# Substitutions in a minibinder against a chlamydial DUF721 protein

The site on this DUF721 domain-containing protein from Chlamydiota posed a mixed chemical problem: a largely helical, nonpolar patch bordered by charged side chains. A binder had to cover the first while accommodating the second. All structures and binding effects described here were computed, not measured.

Target sequence: MSKPYSRTSRSYDGTEVTSHHINDLLPNVLSKIGKAYEQRSDLILAMWPIIIGPKLSALTQAVSFSSGVLVVKVKNSTLYSLLSQNDKPRLLSQLRQKFPRVEIKTILFRIG

Starting binder, 71 residues: SNSNYYFPPEIQELLREIRAMLREMRRELSPEQMRRSYERMRRAVERISPEAAERLREIYEEELRIYLAEQ

Here is the predicted structure of the unmutated complex.
């Protein structure tokens, strides 16, 4: 069973259709491109445990990413204060490093 | 069967990125934490393509097998 073909990143800009059947392929390709960009938001959420670390992962929950804002629920007020006051710049930098093509404006912590 | 699936380059890139993420999770997280992140990614990918989600499951199982072999 053969594996799907893999290419190096950014060698294809995602706007080009490679076949002469453009009428049949373009809407499907554009839909998949749009969905792939939406899935990067879900990937950011999935990567939160790596960003925050295994110990603190159990005390937090990444709940949404929209308009550049990552919303994270935090289980206790002491951790909320520490993350909000001390760790936000570092965590934001780590997120941007993992997702350089996504605009990440800030992390919004909430008690919940 | 996934033997005849062709993925558009954008989906191929997504799967490659997810493989790297799962590899990092294997190294840094407990198996249960990795599984929870995998389930989130699987559900998201399934909305794009059930075939891509099946490929993602195979990737996840490969990484889990590596973890078990390293124990």
């Amino acid at each position: 069973m053969s594996k799907p073909y893999s290419r190096t990143s950014r060698s294809y800009d995602g706007t080009e259709v490679t076949s002469h059947h453009i009428n049949d392929l373009l809407p499907n390709v554009l839909s998949k491109i749009g969905k792939a960009y939406e899935q990067r938001s879900d990937l950011i959420l999935a990567m939160w445990p790596i960003i925050i670390g295994p110990k603190l992962s159990a005390l937090t929950q990444a709940v949404s990413f929209s308009s550049g804002v990552l919303v994270v629920k935090v289980k206790n007020s002491t951790l909320y204060s520490l993350l909000s006051q001390n760790d936000k710049p570092r965590l934001l930098s780590q997120l941007r490093q993992k997702f350089p093509r996504v605009e990440i404006k800030t992390i919004l912590f909430r008690i919940g | 069967s996934n033997s005849n699936y062709y993925f558009p380059p954008e989906i191929q890139e997504l799967l490659r990125e997810i493989r790297a993420m799962l590899r990092e999770m294997r190294r840094e997280l407990s198996p249960e934490q990795m599984r929870r992140s995998y389930e989130r990614m699987r559900r998201a990918v399934e909305r794009i393509s059930p075939e891509a989600a099946e490929r993602l499951r195979e990737i996840y199982e490969e990484e889990l097998r590596i973890y078990l072999a390293e124990q």

Two binder helices and their connecting loop lay across target L43, A46, M47, I50 and P54. Each design was built from and compared with the best one so far, called the reference.

## Design 1: M21→F

Introducing M21→F was predicted to lower binding sharply. Binder M21 had rested against target L43, M47 and F99, whereas the variant gave no reliable pose. A rigid ring may have fitted poorly where flexible methionine could bend.

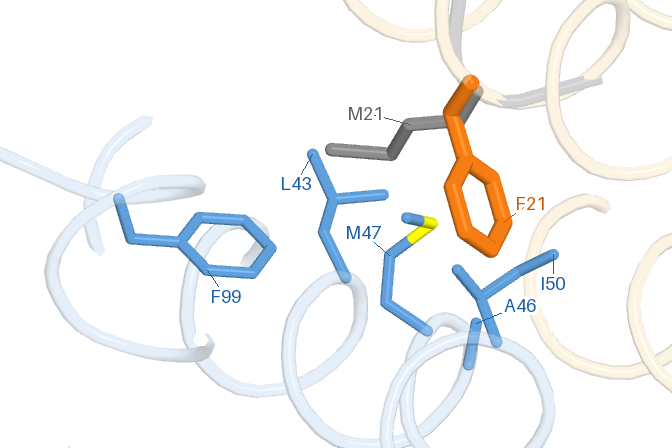
M21→F overlaid on the reference pose near target L43, M47 and F99, with the old side chain gray, the new one orange and target residues blue. Throughout, dashed lines are the polar contacts of just the one model drawn; the description keeps to bonds found in a majority of the models.

## Design 2: S3→L, R16→V, Q33→W

Swapping in S3→L, R16→V and Q33→W left a weaker predicted binder, with uncertain placement. Of these, only Q33 had steady target contacts, lying against P54 and hydrogen-bonding to its backbone. Tryptophan may have disrupted that bond, but its effect was not isolated.

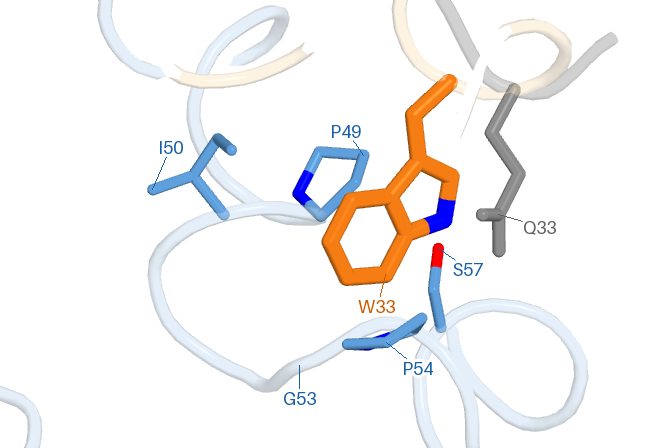
Q33→W overlaid on the reference pose near target G53, P54 and S57.

## Design 3: M21→V, R55→Q, E62→S

After M21→V, R55→Q and E62→S, modelled binding was reduced, and no pose was dependable. Binder R55 and E62 had made no steady target contact. Short, branched valine perhaps failed to reach M21's nonpolar partners, although the other substitutions could have contributed.

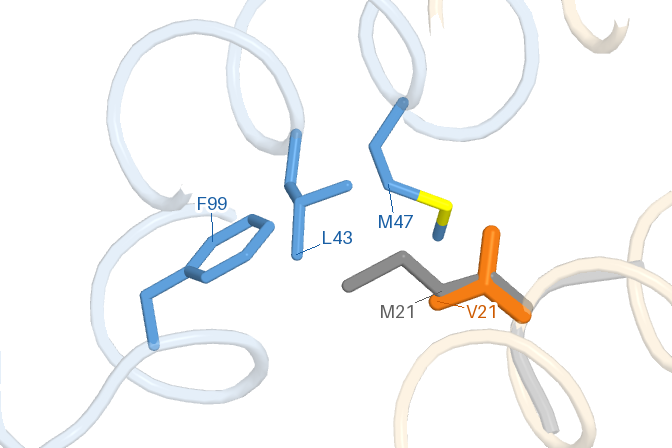
M21→V overlaid on the reference pose near target L43, M47 and F99.

## Design 4: N2→Y

The computed effect of N2→Y was favorable for binding, and this design became the reference. Neither side chain touched the target consistently. Elsewhere, binder V45 gained a backbone hydrogen bond with target Q39, and binder I48 met target A36. The contacts did not explain how position 2 brought this about.

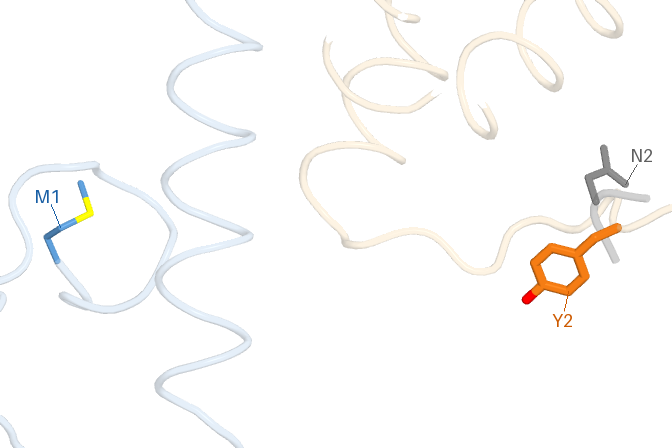
N2→Y, shown with target M1.

## Design 5: E13→K, E17→Q, M21→Y

Introducing E13→K, E17→Q and M21→Y was expected to weaken binding greatly, and the pose became unreliable. Both glutamates had formed salt bridges with target R101, and E17 also with target R40. Those charges were reversed or removed while a polar ring replaced methionine on the nonpolar patch, so no single cause could be assigned.

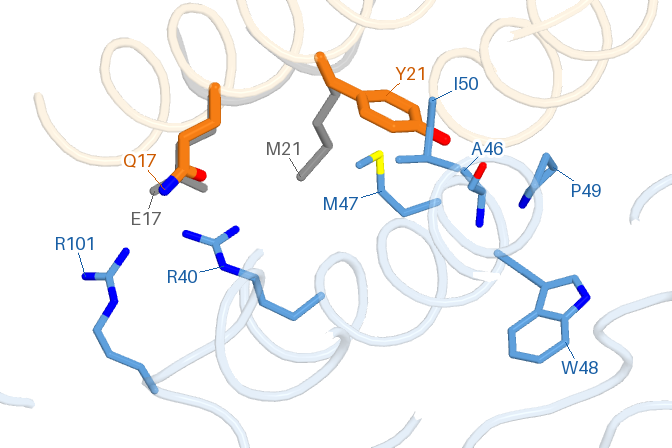
M21→Y and E17→Q overlaid on the reference pose near target R40, M47, I50 and R101.

## Design 6: E24→D, E28→L, L29→Y

Swapping in E24→D, E28→L and L29→Y gave a much weaker predicted binder, without a trustworthy pose. All three original residues had touched target I50, with E24 also pairing with target K98 and L29 meeting target P49 and P54. A shorter acid and reshaped neighbors may together have spoiled this cluster.

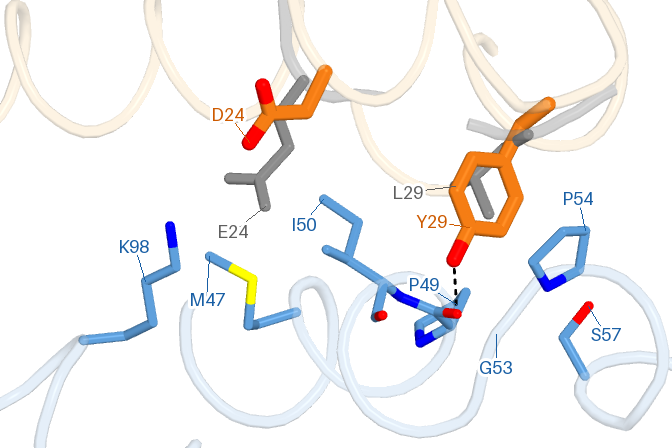
L29→Y and E24→D near target P49, I50, P54 and K98.

## Design 7: V45→Q

Predicted binding after V45→Q was greatly reduced, with no clear placement. Binder V45 had shared a backbone hydrogen bond with target Q39. Glutamine retains the same backbone groups, so that contact alone did not explain the loss. A longer, polar side chain may have disturbed the binder's own packing.

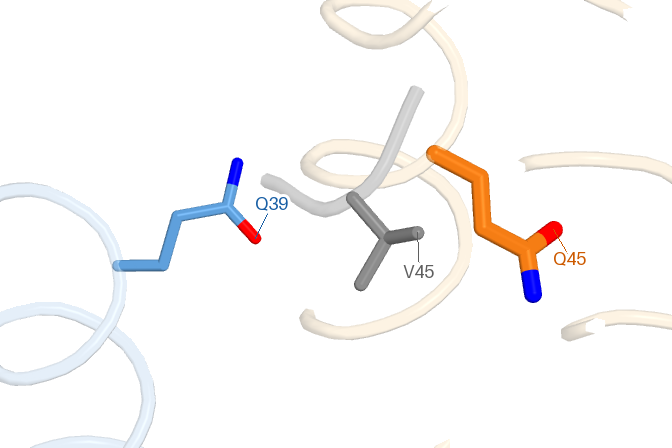
V45→Q overlaid on the reference pose beside target Q39.

## Design 8: E24→V

E24→V was computed to be strongly unfavorable for binding and left the pose uncertain. Glutamate had laid its carbon chain against target I50 and paired its charge with target K98. Valine offered nonpolar surface but lacked the reach and charge that probably mattered here.

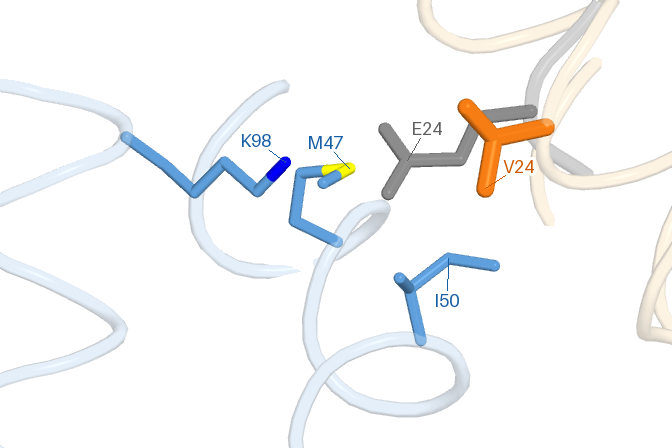
E24→V near target M47, I50 and K98.

## Design 9: E24→N

Introducing E24→N was predicted to lower binding steeply, again without a reliable pose. Asparagine is polar but shorter than glutamate, and cannot form the salt bridge to target K98. Together with the valine result, this suggested that neither general polarity nor hydrophobicity could replace the long acid.

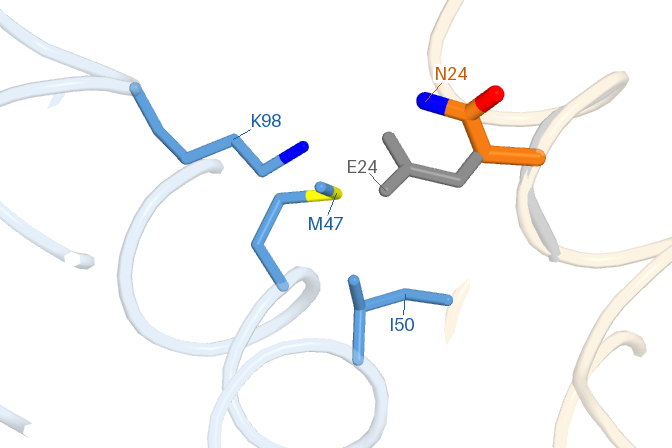
E24→N overlaid on the reference pose near target M47, I50 and K98.

## Design 10: Y2→N, E28→N, P31→L

Swapping in Y2→N, E28→N and P31→L left a far weaker modelled binder that could not be placed dependably. Only E28 had steadily touched the target, at I50. Shortening it, losing proline at the start of the second helix, or reverting position 2 could each have contributed.

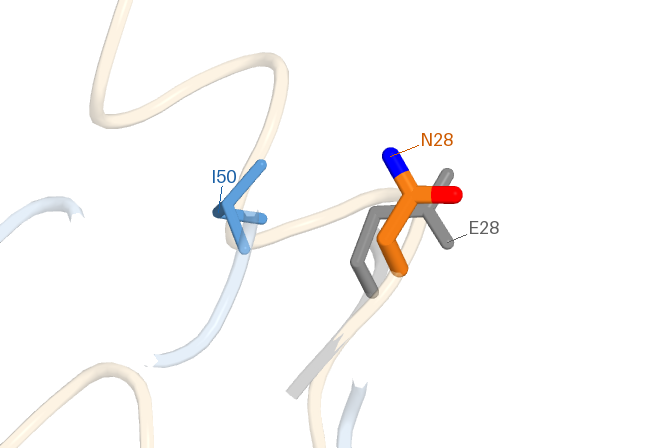
E28→N beside target I50.

## Design 11: Y2→N, E17→F, R40→I

After Y2→N, E17→F and R40→I, predicted binding improved, making this the reference. Binder F17 exchanged salt bridges with target R40 and R101 for nonpolar contact with target L43 and F99. Binder I40 lay against target D42 and A46, where arginine had met L45 and A46. Position 2 still made no steady contact.

Binder M21 gained target A46 but lost F99, while binder M25 and I48 lost target M47 and A36, respectively. Broader nonpolar coverage plausibly helped, though no substitution could be credited alone.

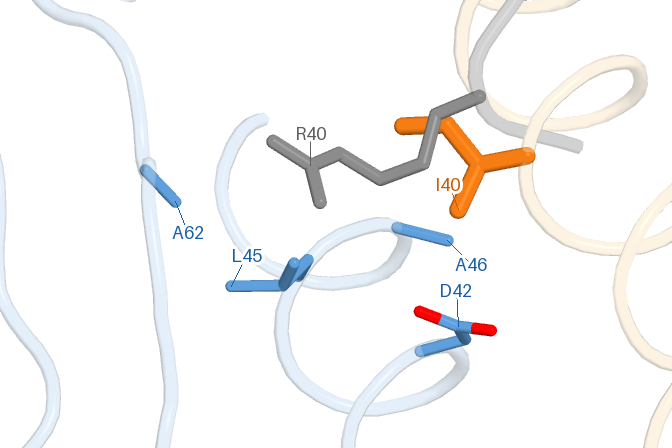
R40→I near target D42, L45, A46 and A62.

## Design 12: L29→F

The modelled effect of L29→F was highly unfavorable for binding. The ring kept target P49 and P54 but traded I50 for G53, and the pose shifted. Binder F17 and M21 gained target M47 and I50, respectively. However, binder E24 lost target I50 and K98, and binder E13 lost its salt bridge to target R101. Extra bulk in the loop probably displaced the first helix.

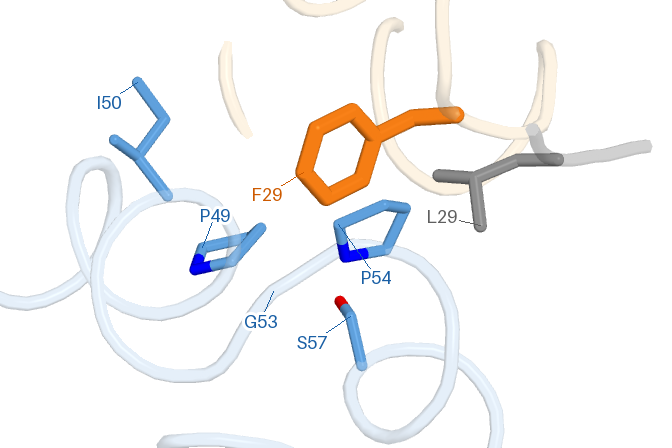
L29→F near target P49, I50, G53 and P54.

## Design 13: I18→L

Introducing I18→L was expected to lower binding. Leucine still touched target L43, but the pose moved. Binder F17 lost target L43, binder M21 lost target A46, and binder A44 switched from target D42 to L43. Branching apparently mattered even at equal size.

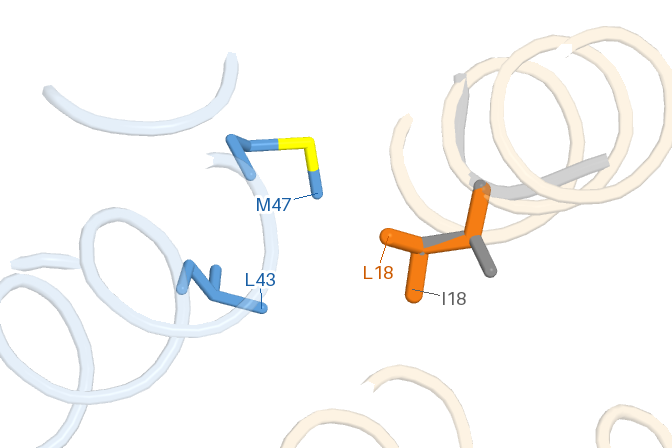
I18→L near target L43 and M47, with the old binder overlaid on the new pose.

## Design 14: A44→G

Swapping in A44→G produced a much stronger predicted binder, which became the reference. Alanine had rested against target D42, whereas glycine only grazed target Q39 and D42. Glycine usually destabilizes helices, but removing the methyl group may have relieved crowding against this polar edge. The contacts alone did not establish the cause.

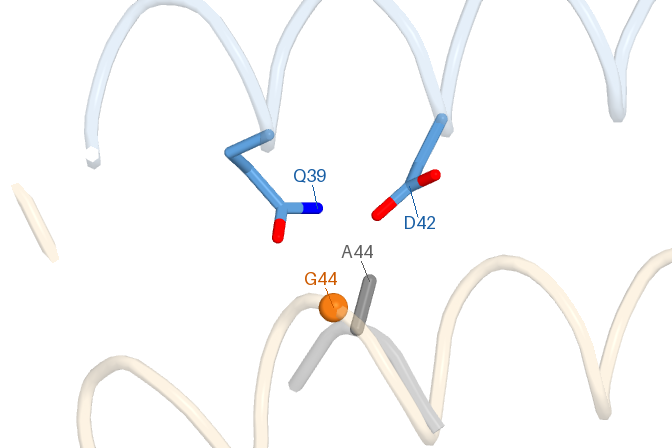
A44→G beside target Q39 and D42.

## Design 15: I18→L, E28→R, S37→N

Computed binding after I18→L, E28→R and S37→N was far lower, with no dependable pose. The original residues had touched target L43, I50 and A46, respectively, and S37 had hydrogen-bonded to the A46 backbone. I18→L had already been unfavorable alone, but the three effects could not be separated here.

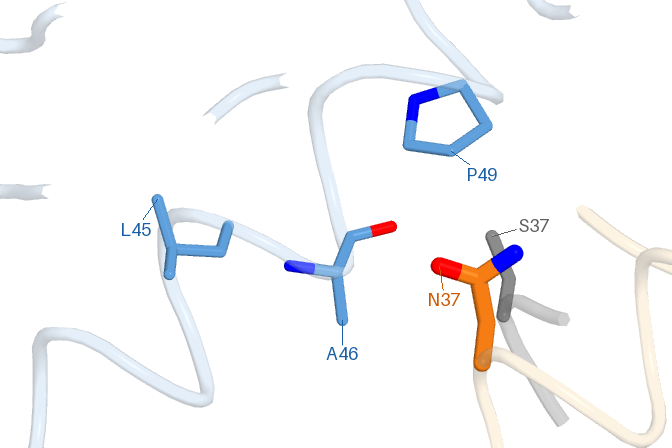
S37→N near target L45, A46 and P49.

## Design 16: S37→N

Alone, S37→N was predicted to be strongly unfavorable for binding, and placement remained uncertain. Serine's small hydroxyl had reached the target A46 backbone at close range. The larger amide probably could not reproduce that geometry.

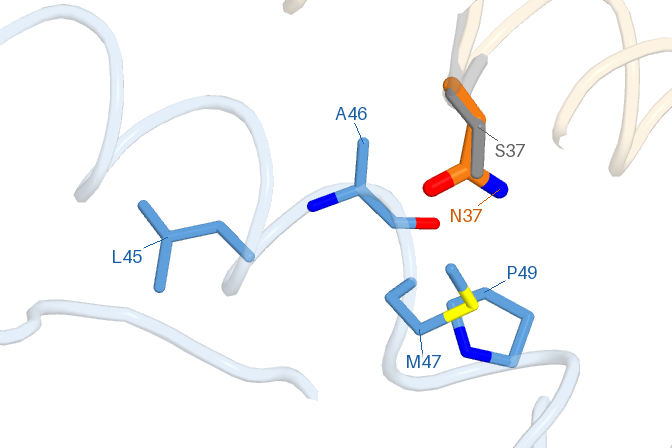
S37→N overlaid on the reference pose near target L45, A46, M47 and P49.

## The final design and the target's preferences

Design 14 was the best overall, carrying E17→F, R40→I and A44→G. It had a confidently modelled interface and was predicted to bind far better than the starting binder.

Final sequence: SNSNYYFPPEIQELLRFIRAMLREMRRELSPEQMRRSYEIMRRGVERISPEAAERLREIYEEELRIYLAEQ

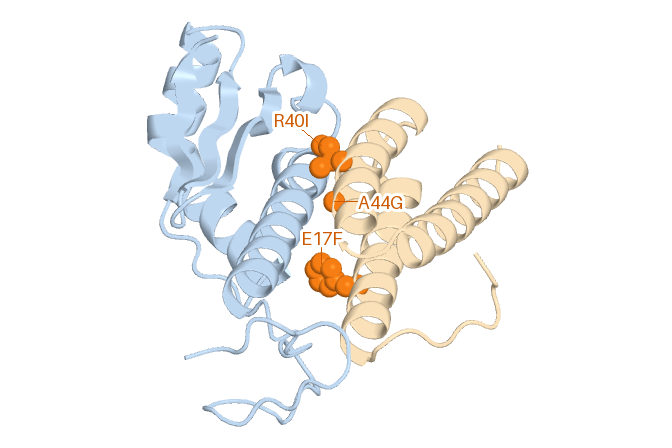
The final complex, with the target pale blue, the binder pale orange and side chains differing from the start as orange spheres.

The predictions favored closely fitted nonpolar side chains: isoleucine at binder position 18 and flexible methionine at 21 over target L43, and leucine at 29 against target P49, I50 and P54. Binder F17 and I40 extended this coverage, although they were tested only together.

At the borders, the predictions favored a long acid at binder position 24 for target K98, serine at 37 for the target A46 backbone, glycine at 44 beside target Q39 and D42, and valine at 45. Binder Q33 kept its hydrogen bond to the target P54 backbone, while binder E10 paired with target K32 and binder R47 with target E38 and D42, though none was tested alone. The substitutions to avoid, by these predictions, were rings at 21 or 29, altered branching at 18, short neutral residues at 24, and larger amides at 37 or 45.